The target is a bacterial DUF2442 domain-containing protein.

Target sequence: MNYLPQVVEAHHISGFIVSTRFDDGTEKCIDISQWFKGPVFAPLKDLKLFKKLFVEAGTLAWPNGVDIAPEALYAAREATKKRHNKPSQRTRPKAARR

Starting nanobody, numbered sequentially along the chain: EVQLVESGGGLVQPGRSLTLSCAASGSISGVRVMGWYRQAPGKQRELVAAILFGVTDYADSVKGRFTISRDNAKNSIYLQMNSLRPEDTALYYCARIRLGSDDPQYWGQGTQVTVSS

The two are predicted to dock like this:
């Protein structure tokens, strides 16, 4: 494989789900909590910290110094295709998203 | 880019102690999660211990016997291994730890620990 994926954009969606876009144009939503194991990563379970995610050096990072391997993001299954608690069946128009 | 040099391995008898050291050639003082992995012959590499500031994590098989520590002034991390058992025999690696990663980007040559009579 001659490609090392780079995250170029990311946004928090809900819970621990993050929308990511890679430099090859791939976009996917990924549940980051699948990687929360042990006390070193447990601070990310605090949504106040988790929501402070940012893109740095081609991947997701958090202010406490934790980051994630970009190849893990690239290989991960999309989380929003799994069962969440289903939102109500209403859609929210862009202007009314409050 | 950051090169990590492990040392301190050797042949020891069961029940004895050994301290592994990891010196980094580049700055790790900016924070990253650091730790130790080990790989026994024919097995997958496994995380042994991790440290982020004062928060530590250990594999169940080593809890209570191993202690990880970090000295930012010396740009080093350490693994104190007490009450060694034959199943601790492995090549031990120091590495930067990331979510989701078995990433070898910072794997050195490792340091061999052999626990045998």
């Amino acid at each position: 494989m001659n490609y090392l994926p780079q995250v170029v954009e990311a946004h928090h969606i809900s819970g621990f789900i993050v929308s990511t876009r890679f430099d090859d144009g791939t976009e996917k939503c990924i549940d980051i909590s699948q990687w929360f194991k042990g006390p070193v990563f447990a601070p990310l379970k605090d949504l106040k910290l988790f929501k402070k995610l940012f893109v740095e050096a081609g991947t997701l990072a958090w202010p406490n110094g934790v980051d994630i391997a970009p190849e893990a993001l690239y290989a991960a299954r999309e989380a929003t295709k799994k069962r969440h608690n289903k939102p109500s069946q209403r859609t929210r128009p862009k202007a009314a998203r409050r | 880019e950051v090169q990590l040099v492990e040392s301190g391995g050797g042949l020891v008898q069961p029940g004895r102690s050994l301290t592994l050291s990891c010196a980094a050639s580049g700055s790790i003082s900016g924070v990253r999660v650091m730790g130790w992995y080990r790989q026994a012959p024919g097995k997958q590499r496994e995380l042994v211990a991790a440290i982020l500031f004062g928060v530590t994590d250990y594999a169940d098989s080593v809890k209570g016997r191993f202690t990880i520590s970090r000295d930012n002034a010396k740009n080093s991390i350490y693994l104190q291994m007490n009450s060694l058992r034959p199943e601790d025999t492995a090549l031990y690696y120091c590495a930067r730890i990331r979510l989701g990663s078995d990433d070898p980007q910072y794997w050195g040559q490792g340091t061999q620990v052999t626990v045998s009579s």

Every structure and change in binding described here is a computational prediction, not an experimental observation.

## Candidate 1

R96F+I97Y, in the nanobody's CDR3, is computed to be strongly unfavorable compared with the starting design. Before the change, binder R96 forms a salt bridge with target D67, and binder I97 rests against target F41. The mutant cannot be placed reliably on the target. Losing the charge pair and crowding the loop with aromatic rings are both plausible causes.

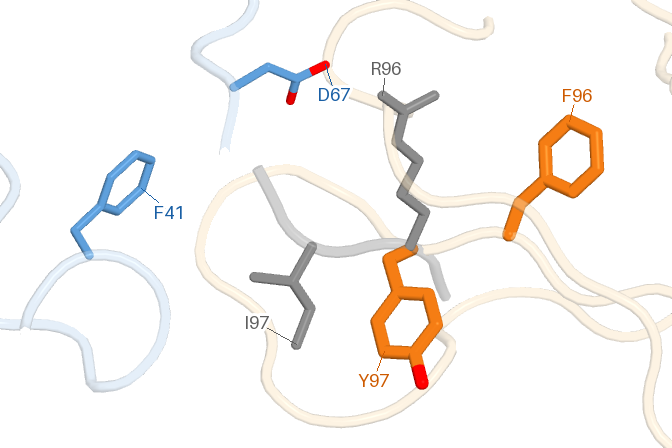
I97Y and R96F near target F41 and D67, with old side chains in gray, new ones in orange and target residues in blue. Each close-up shows one of several predicted models, with close polar atoms joined by dashes; only those that persist from model to model count as bonds in the text.

## Candidate 2

A50N+D103N leaves computed binding about the same, and the starting design stays. Binder A50 only grazes target V40, while the larger asparagine sits against it. Binder position 103 has no lasting contact either way, though binder Q105 gains a hydrogen bond to target E71. Extra contacts evidently need not add up to a predicted gain.

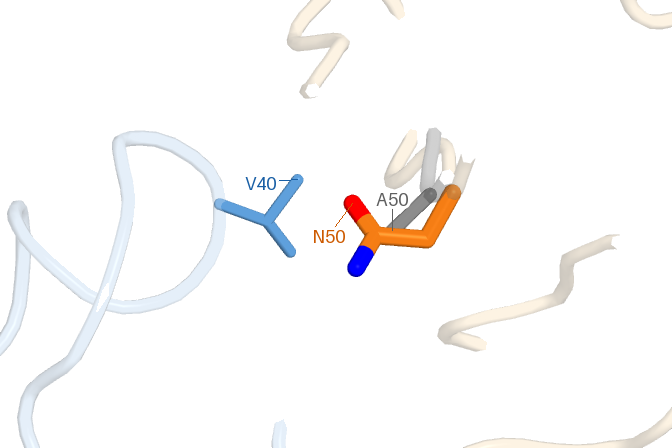
A50N beside target V40.

## Candidate 3

With R32W+I51T+L99K, computed binding goes down sharply. In the starting design, binder R32 pairs with target E56, and binder I51 brushes target V40. Binder L99 nestles among target W35, F41, W62, V66 and I68, its backbone hydrogen-bonded to that of target D67 and A69. No dependable complex emerges for the mutant. Burying lysine in that hydrophobic pocket should be costly, but the lost salt bridge may matter too.

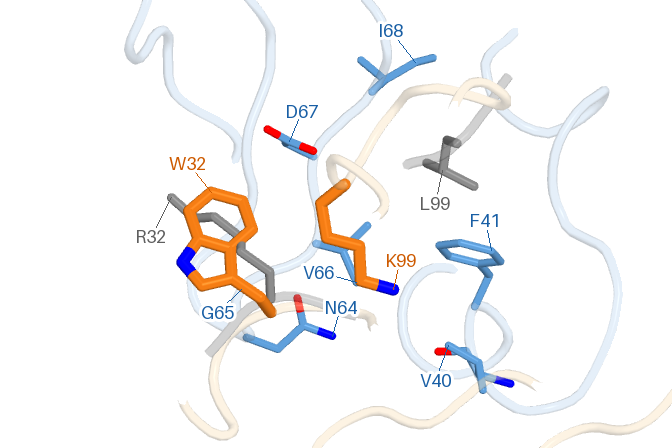
L99K and R32W laid onto the earlier design's pose, near target V40, F41, V66, D67 and I68.

## Candidate 4

D57V+L99N is computed to be unfavorable. Binder D57 originally lies against target P39 and V40, and the mutant's placement is too uncertain to give new contacts. Asparagine is close to leucine in size, so any penalty at binder position 99 probably comes from putting a polar amide among the target's nonpolar side chains. The effect of D57V cannot be separated out.

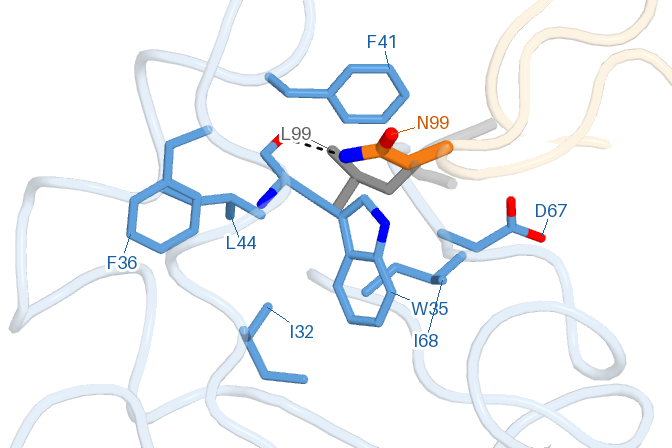
L99N among target W35, F36, F41, L44 and I68.

## Candidate 5

F53G+D57E, in CDR2, is computed to be favorable and becomes the best design so far. Binder F53 only skims target N64, and glycine gives up that contact. At binder position 57, glutamate keeps the contact with target P39 but loses the one with V40. These contacts do not explain the gain, and neither mutation can be credited alone.

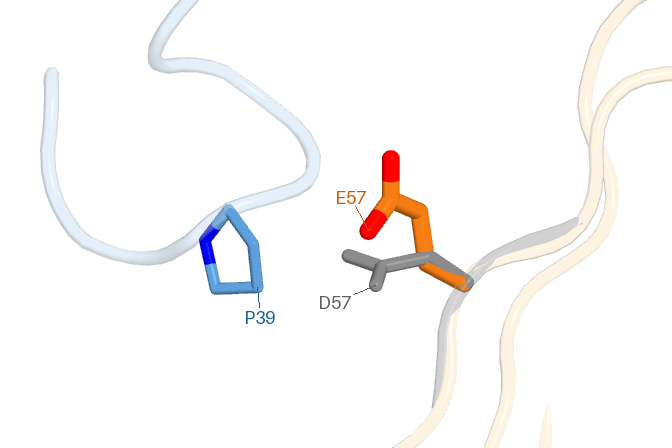
D57E beside target P39, with the old binder laid onto the new pose.

## Candidate 6

Adding L52I+L99I to candidate 5 sends computed binding down. Binder position 52 still meets target V40. Binder I99 retains the backbone hydrogen bonds and most of the pocket contacts, but no longer reaches target W62. Isoleucine branches closer to the backbone than leucine and may fill the pocket less well, although L52I could share the cost.

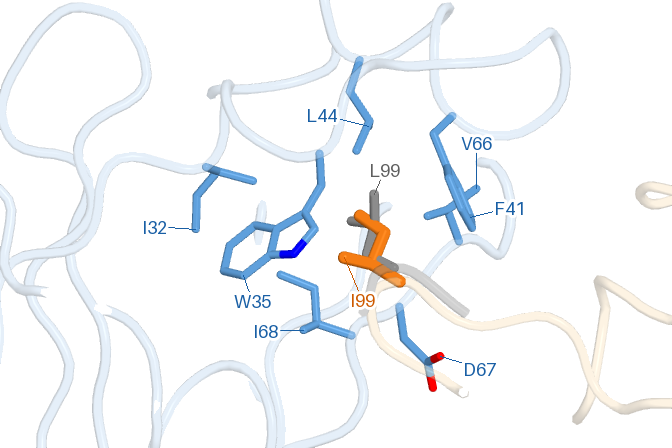
L99I among target W35, F41, V66 and I68.

## Candidate 7

S29F+R98I+D102E is computed to be unfavorable relative to candidate 5. Binder positions 29 and 102 make no persistent target contact before or after. Binder R98 lies along target D67, I68 and A69 and forms a salt bridge with that aspartate; isoleucine covers the same stretch without the charge. Meanwhile binder R32 picks up a salt bridge to target D67, and binder L99 loses touch with target W62. A disturbed fit in the neighboring pocket is one possible cause.

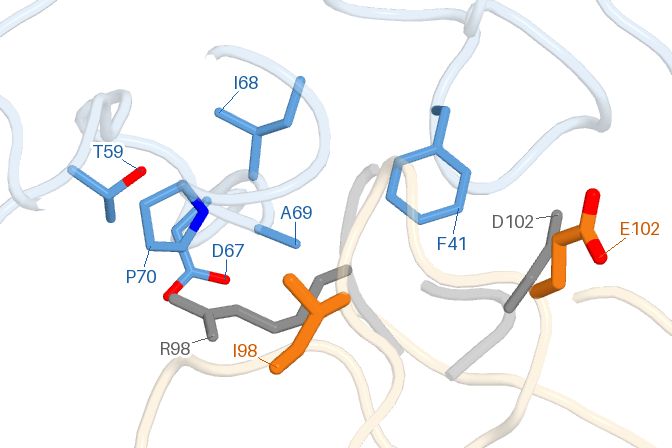
R98I and D102E with target D67, I68, A69 and P70.

## Candidate 8

With I97F+R98L, computed binding goes down. Binder I97 sits against target F41, whereas phenylalanine makes only glancing contact with target F41 and D67, so the larger side chain seems to fit less snugly. Binder L98 still follows target D67, I68 and A69, without the salt bridge. Either mutation could be responsible.

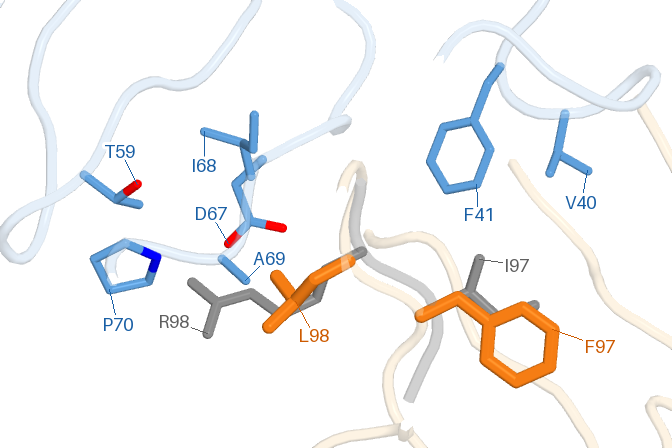
R98L and I97F near target F41, D67, I68 and A69.

## Candidate 9

R32E+L52S+R98P is computed to be highly unfavorable. The mutant has no trustworthy docked position, but each change has a plausible cost. R32E sets a negative charge where the binder paired with target E56, and L52S shrinks the nonpolar surface meeting target V40. R98P constrains the backbone just before binder L99, whose main chain hydrogen-bonds to the target.

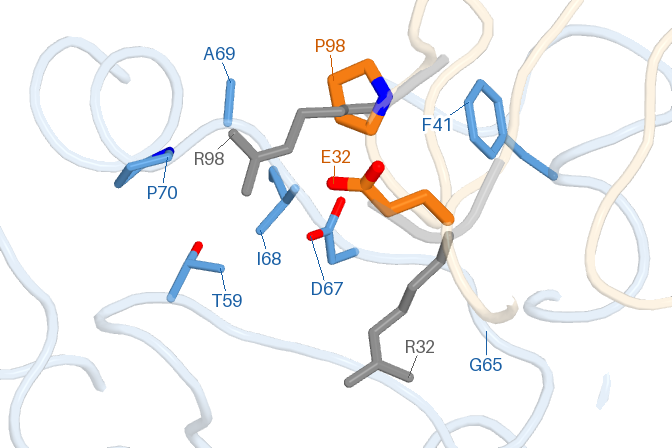
R98P and R32E laid onto the earlier design's pose, near target G65, D67, I68 and A69.

## Candidate 10

V31T+D102S+P104A is computed to be roughly neutral, so candidate 5 remains the best design so far. Binder T31 comes lightly against target N64, G65 and V66, where valine had no lasting contact. Binder positions 102 and 104 stay unengaged, which fits the lack of change.

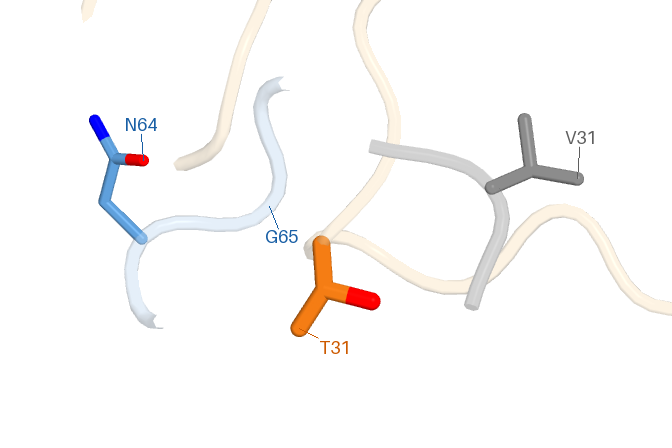
V31T near target N64 and G65, with the old binder laid onto the new pose.

## Candidate 11

With V31G+R98F+Q105A, computed binding goes up, and this becomes the best design so far. Binder G31 now brushes target N64 and G65, while binder position 105 has no stable contact in either form. Binder F98 gives up arginine's salt bridge but still covers target D67, I68 and A69.

That salt bridge is therefore dispensable in this setting. A flat ring may suit this stretch better than the branched side chains of candidates 7 and 8, but all of them touch the same residues, and each comes with other mutations.

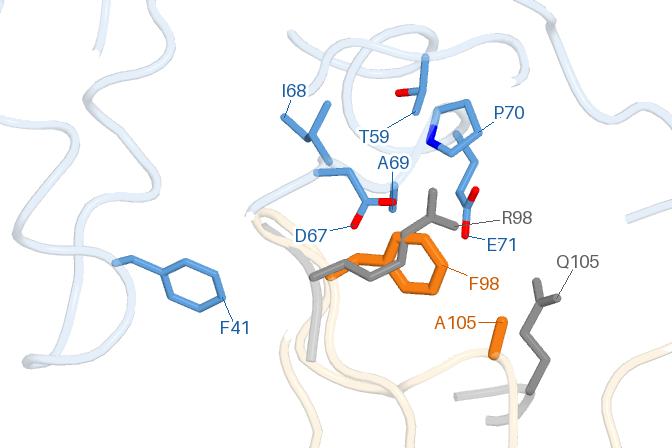
R98F and Q105A with target D67, I68, A69, P70 and E71.

## Candidate 12

R32Q+L99F, made on candidate 11, is computed to be strongly unfavorable. In that parent, binder R32 forms salt bridges with target E56 and D67, which neutral glutamine cannot reproduce. At binder position 99, a rigid ring may fit poorly where leucine sat, despite being hydrophobic. Both explanations are tentative, since the mutant finds no convincing placement.

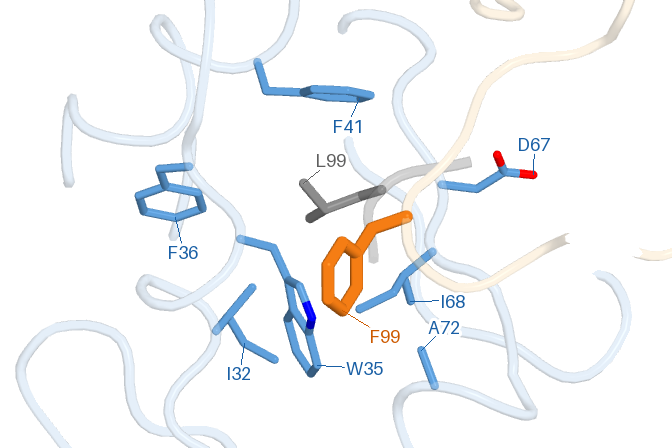
L99F laid onto the earlier design's pose, among target W35, F36, F41 and I68.

## Candidate 13

L52Y+R96H takes computed binding far down from candidate 11. There, binder L52 fits against target V40, N64 and G65, and binder R96 pairs with target D67; the mutant's contacts cannot be assigned reliably. Tyrosine may be too bulky, and histidine is shorter than arginine and mostly uncharged. As in candidate 1, replacing R96 accompanies a large loss, though never as the only mutation.

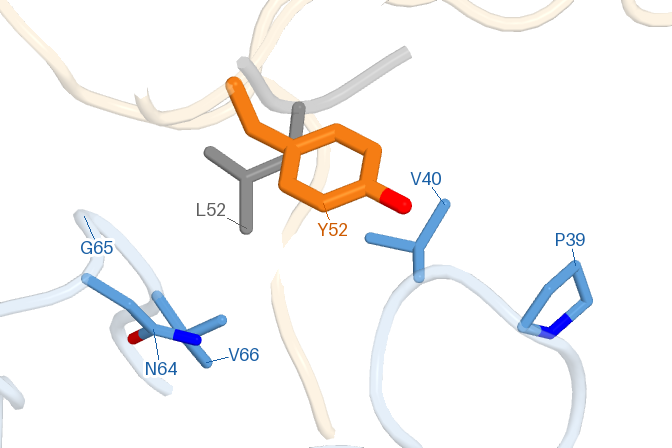
L52Y near target V40, N64 and G65.

## Candidate 14

I28V+G30S+V55I is computed to be favorable and replaces candidate 11 as the best design so far. Neither CDR1 position holds a target contact before or after. In CDR2, binder V55 touches target P39 and V40, and isoleucine extends that contact to target P43. Fuller coverage of this nonpolar patch is the most direct explanation, although the CDR1 changes could act indirectly.

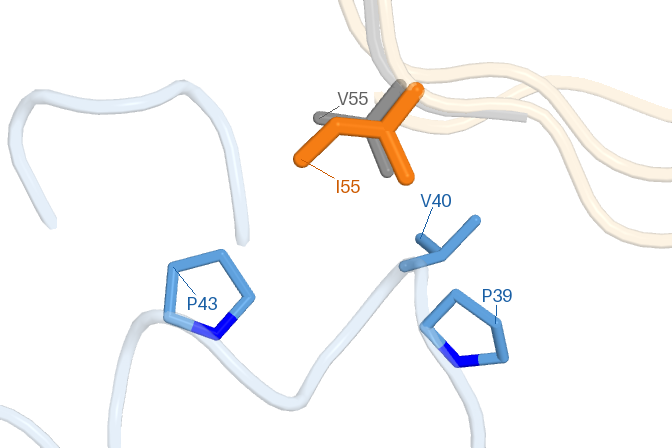
V55I against target P39, V40 and P43.

## Candidate 15

When R32L+L52E+G100Y is added to candidate 14, computed binding goes down steeply. Leucine cannot keep binder R32's salt bridge to target E56 or its hydrogen bond to the backbone of target G65. L52E brings a charge next to target V40. Binder G100 just reaches target W35 and A72, and tyrosine there might crowd the pocket's edge or distort the loop. Without a credible model of the mutant complex, these remain inferences.

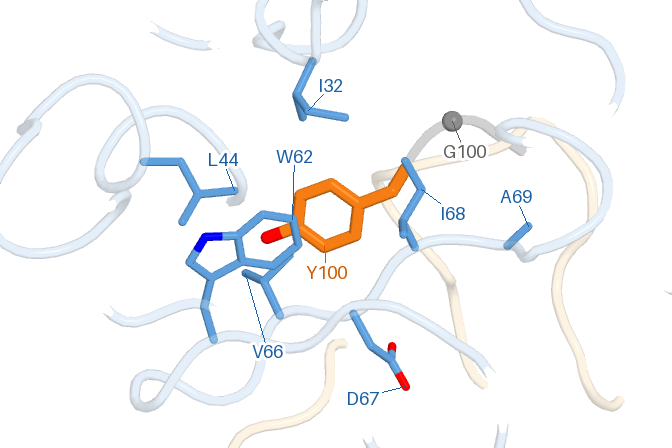
G100Y laid onto the earlier design's pose, near target W62, V66, I68 and A69.

## Candidate 16

L52I+E57W is computed to be very unfavorable. In candidate 14, binder L52 meets target V40, N64 and G65, while binder E57 lies over target G38 and P39 and hydrogen-bonds to the backbone of target V40. The mutant's position is unresolved. Because L52I still allows a defined complex in candidate 6, suspicion falls more on the bulky tryptophan, though the backgrounds differ.

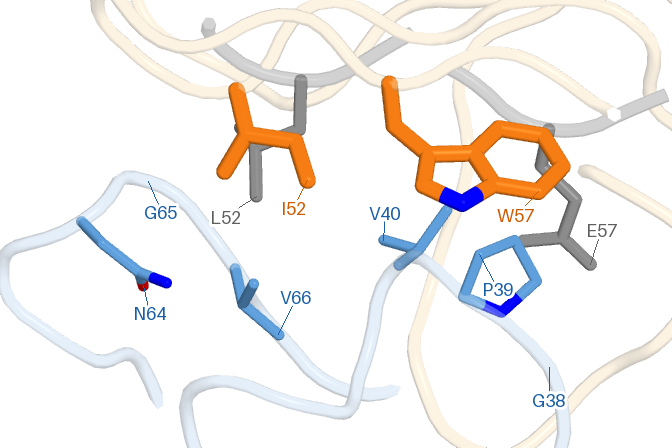
L52I and E57W with target G38, P39, V40, N64 and G65.

## Candidate 17

With L52T+L99M, computed binding goes down. Binder T52 trades leucine's packing for a hydrogen bond to the backbone of target N64. Binder M99 keeps the pocket contacts and backbone hydrogen bonds, and also reaches target F36 and L44. Elsewhere, binder I55 loses target P43, and binder E57 loses both target G38 and its hydrogen bond to target V40. A looser CDR2 may outweigh whatever methionine offers in the pocket.

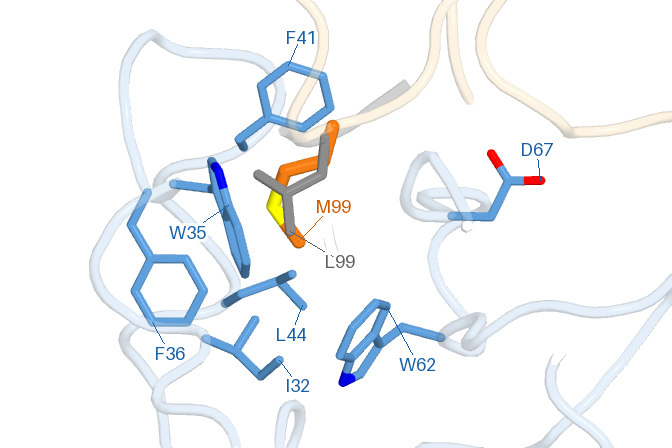
L99M among target W35, F36, F41, L44 and W62.

## Candidate 18

I55V+E57D, which restores two starting residues, is computed to be unfavorable against candidate 14. Binder V55 fails to hold isoleucine's contacts with target P39, V40 and P43. Binder D57 keeps target P39, but loses target G38 and the hydrogen bond to target V40. Each side chain is one carbon smaller with similar chemistry, which suggests that reach matters at one or both positions.

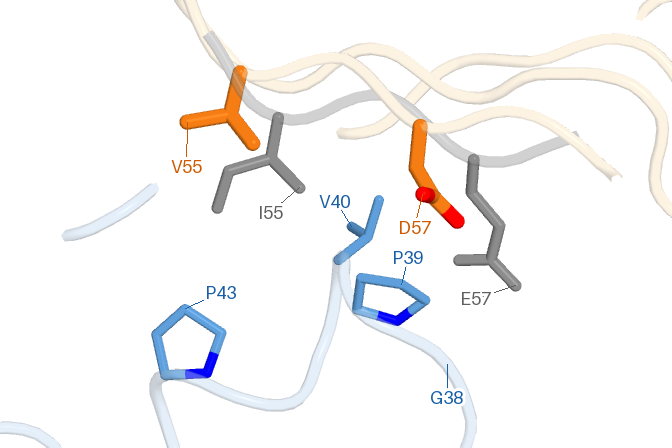
E57D and I55V near target G38, P39, V40 and P43.

## The resulting design

The best design overall is candidate 14, which carries F53G+D57E, V31G+R98F+Q105A and I28V+G30S+V55I. Its computed binding is far better than that of the starting design, and its interface is predicted with moderate confidence.

Final sequence: EVQLVESGGGLVQPGRSLTLSCAASGSVSSGRVMGWYRQAPGKQRELVAAILGGITEYADSVKGRFTISRDNAKNSIYLQMNSLRPEDTALYYCARIFLGSDDPAYWGQGTQVTVSS

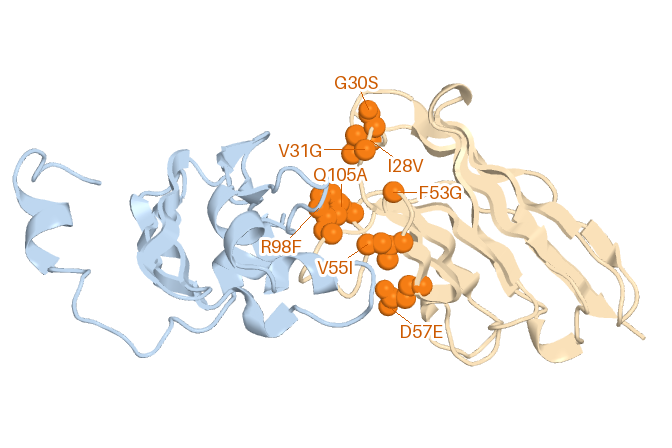
The whole final complex, with the target in pale blue, the binder in pale orange and side chains that differ from the start as orange spheres.

## What this target wants from a binder

The predictions favor a CDR3 anchored by leucine at binder position 99, with its side chain among target W35, F41, W62, V66 and I68 and its backbone bonded to target D67 and A69. Around it, they favor arginine at 96 to pair with target D67, isoleucine at 97 against target F41, and phenylalanine at 98 along target D67 to A69. In CDR1, they favor arginine at 32, reaching target E56 and the backbone of target G65, with binder V33 against target V40 and V66.

In CDR2, the preference is for side chains of suitable shape and length: leucine at 52 against target V40, N64 and G65, isoleucine at 55 extending to target P43, and glutamate at 57 hydrogen-bonding to the backbone of target V40.

Because mutations always come in groups, each single-position preference is an inference. Still, every candidate that replaces binder R32, L52, R96, I97 or L99 loses computed binding, even when the swap is conservative. The predictions argue against putting polar or charged groups in the target's hydrophobic pocket, removing the positive charges at binder 32 and 96, and shortening binder 55 and 57 together.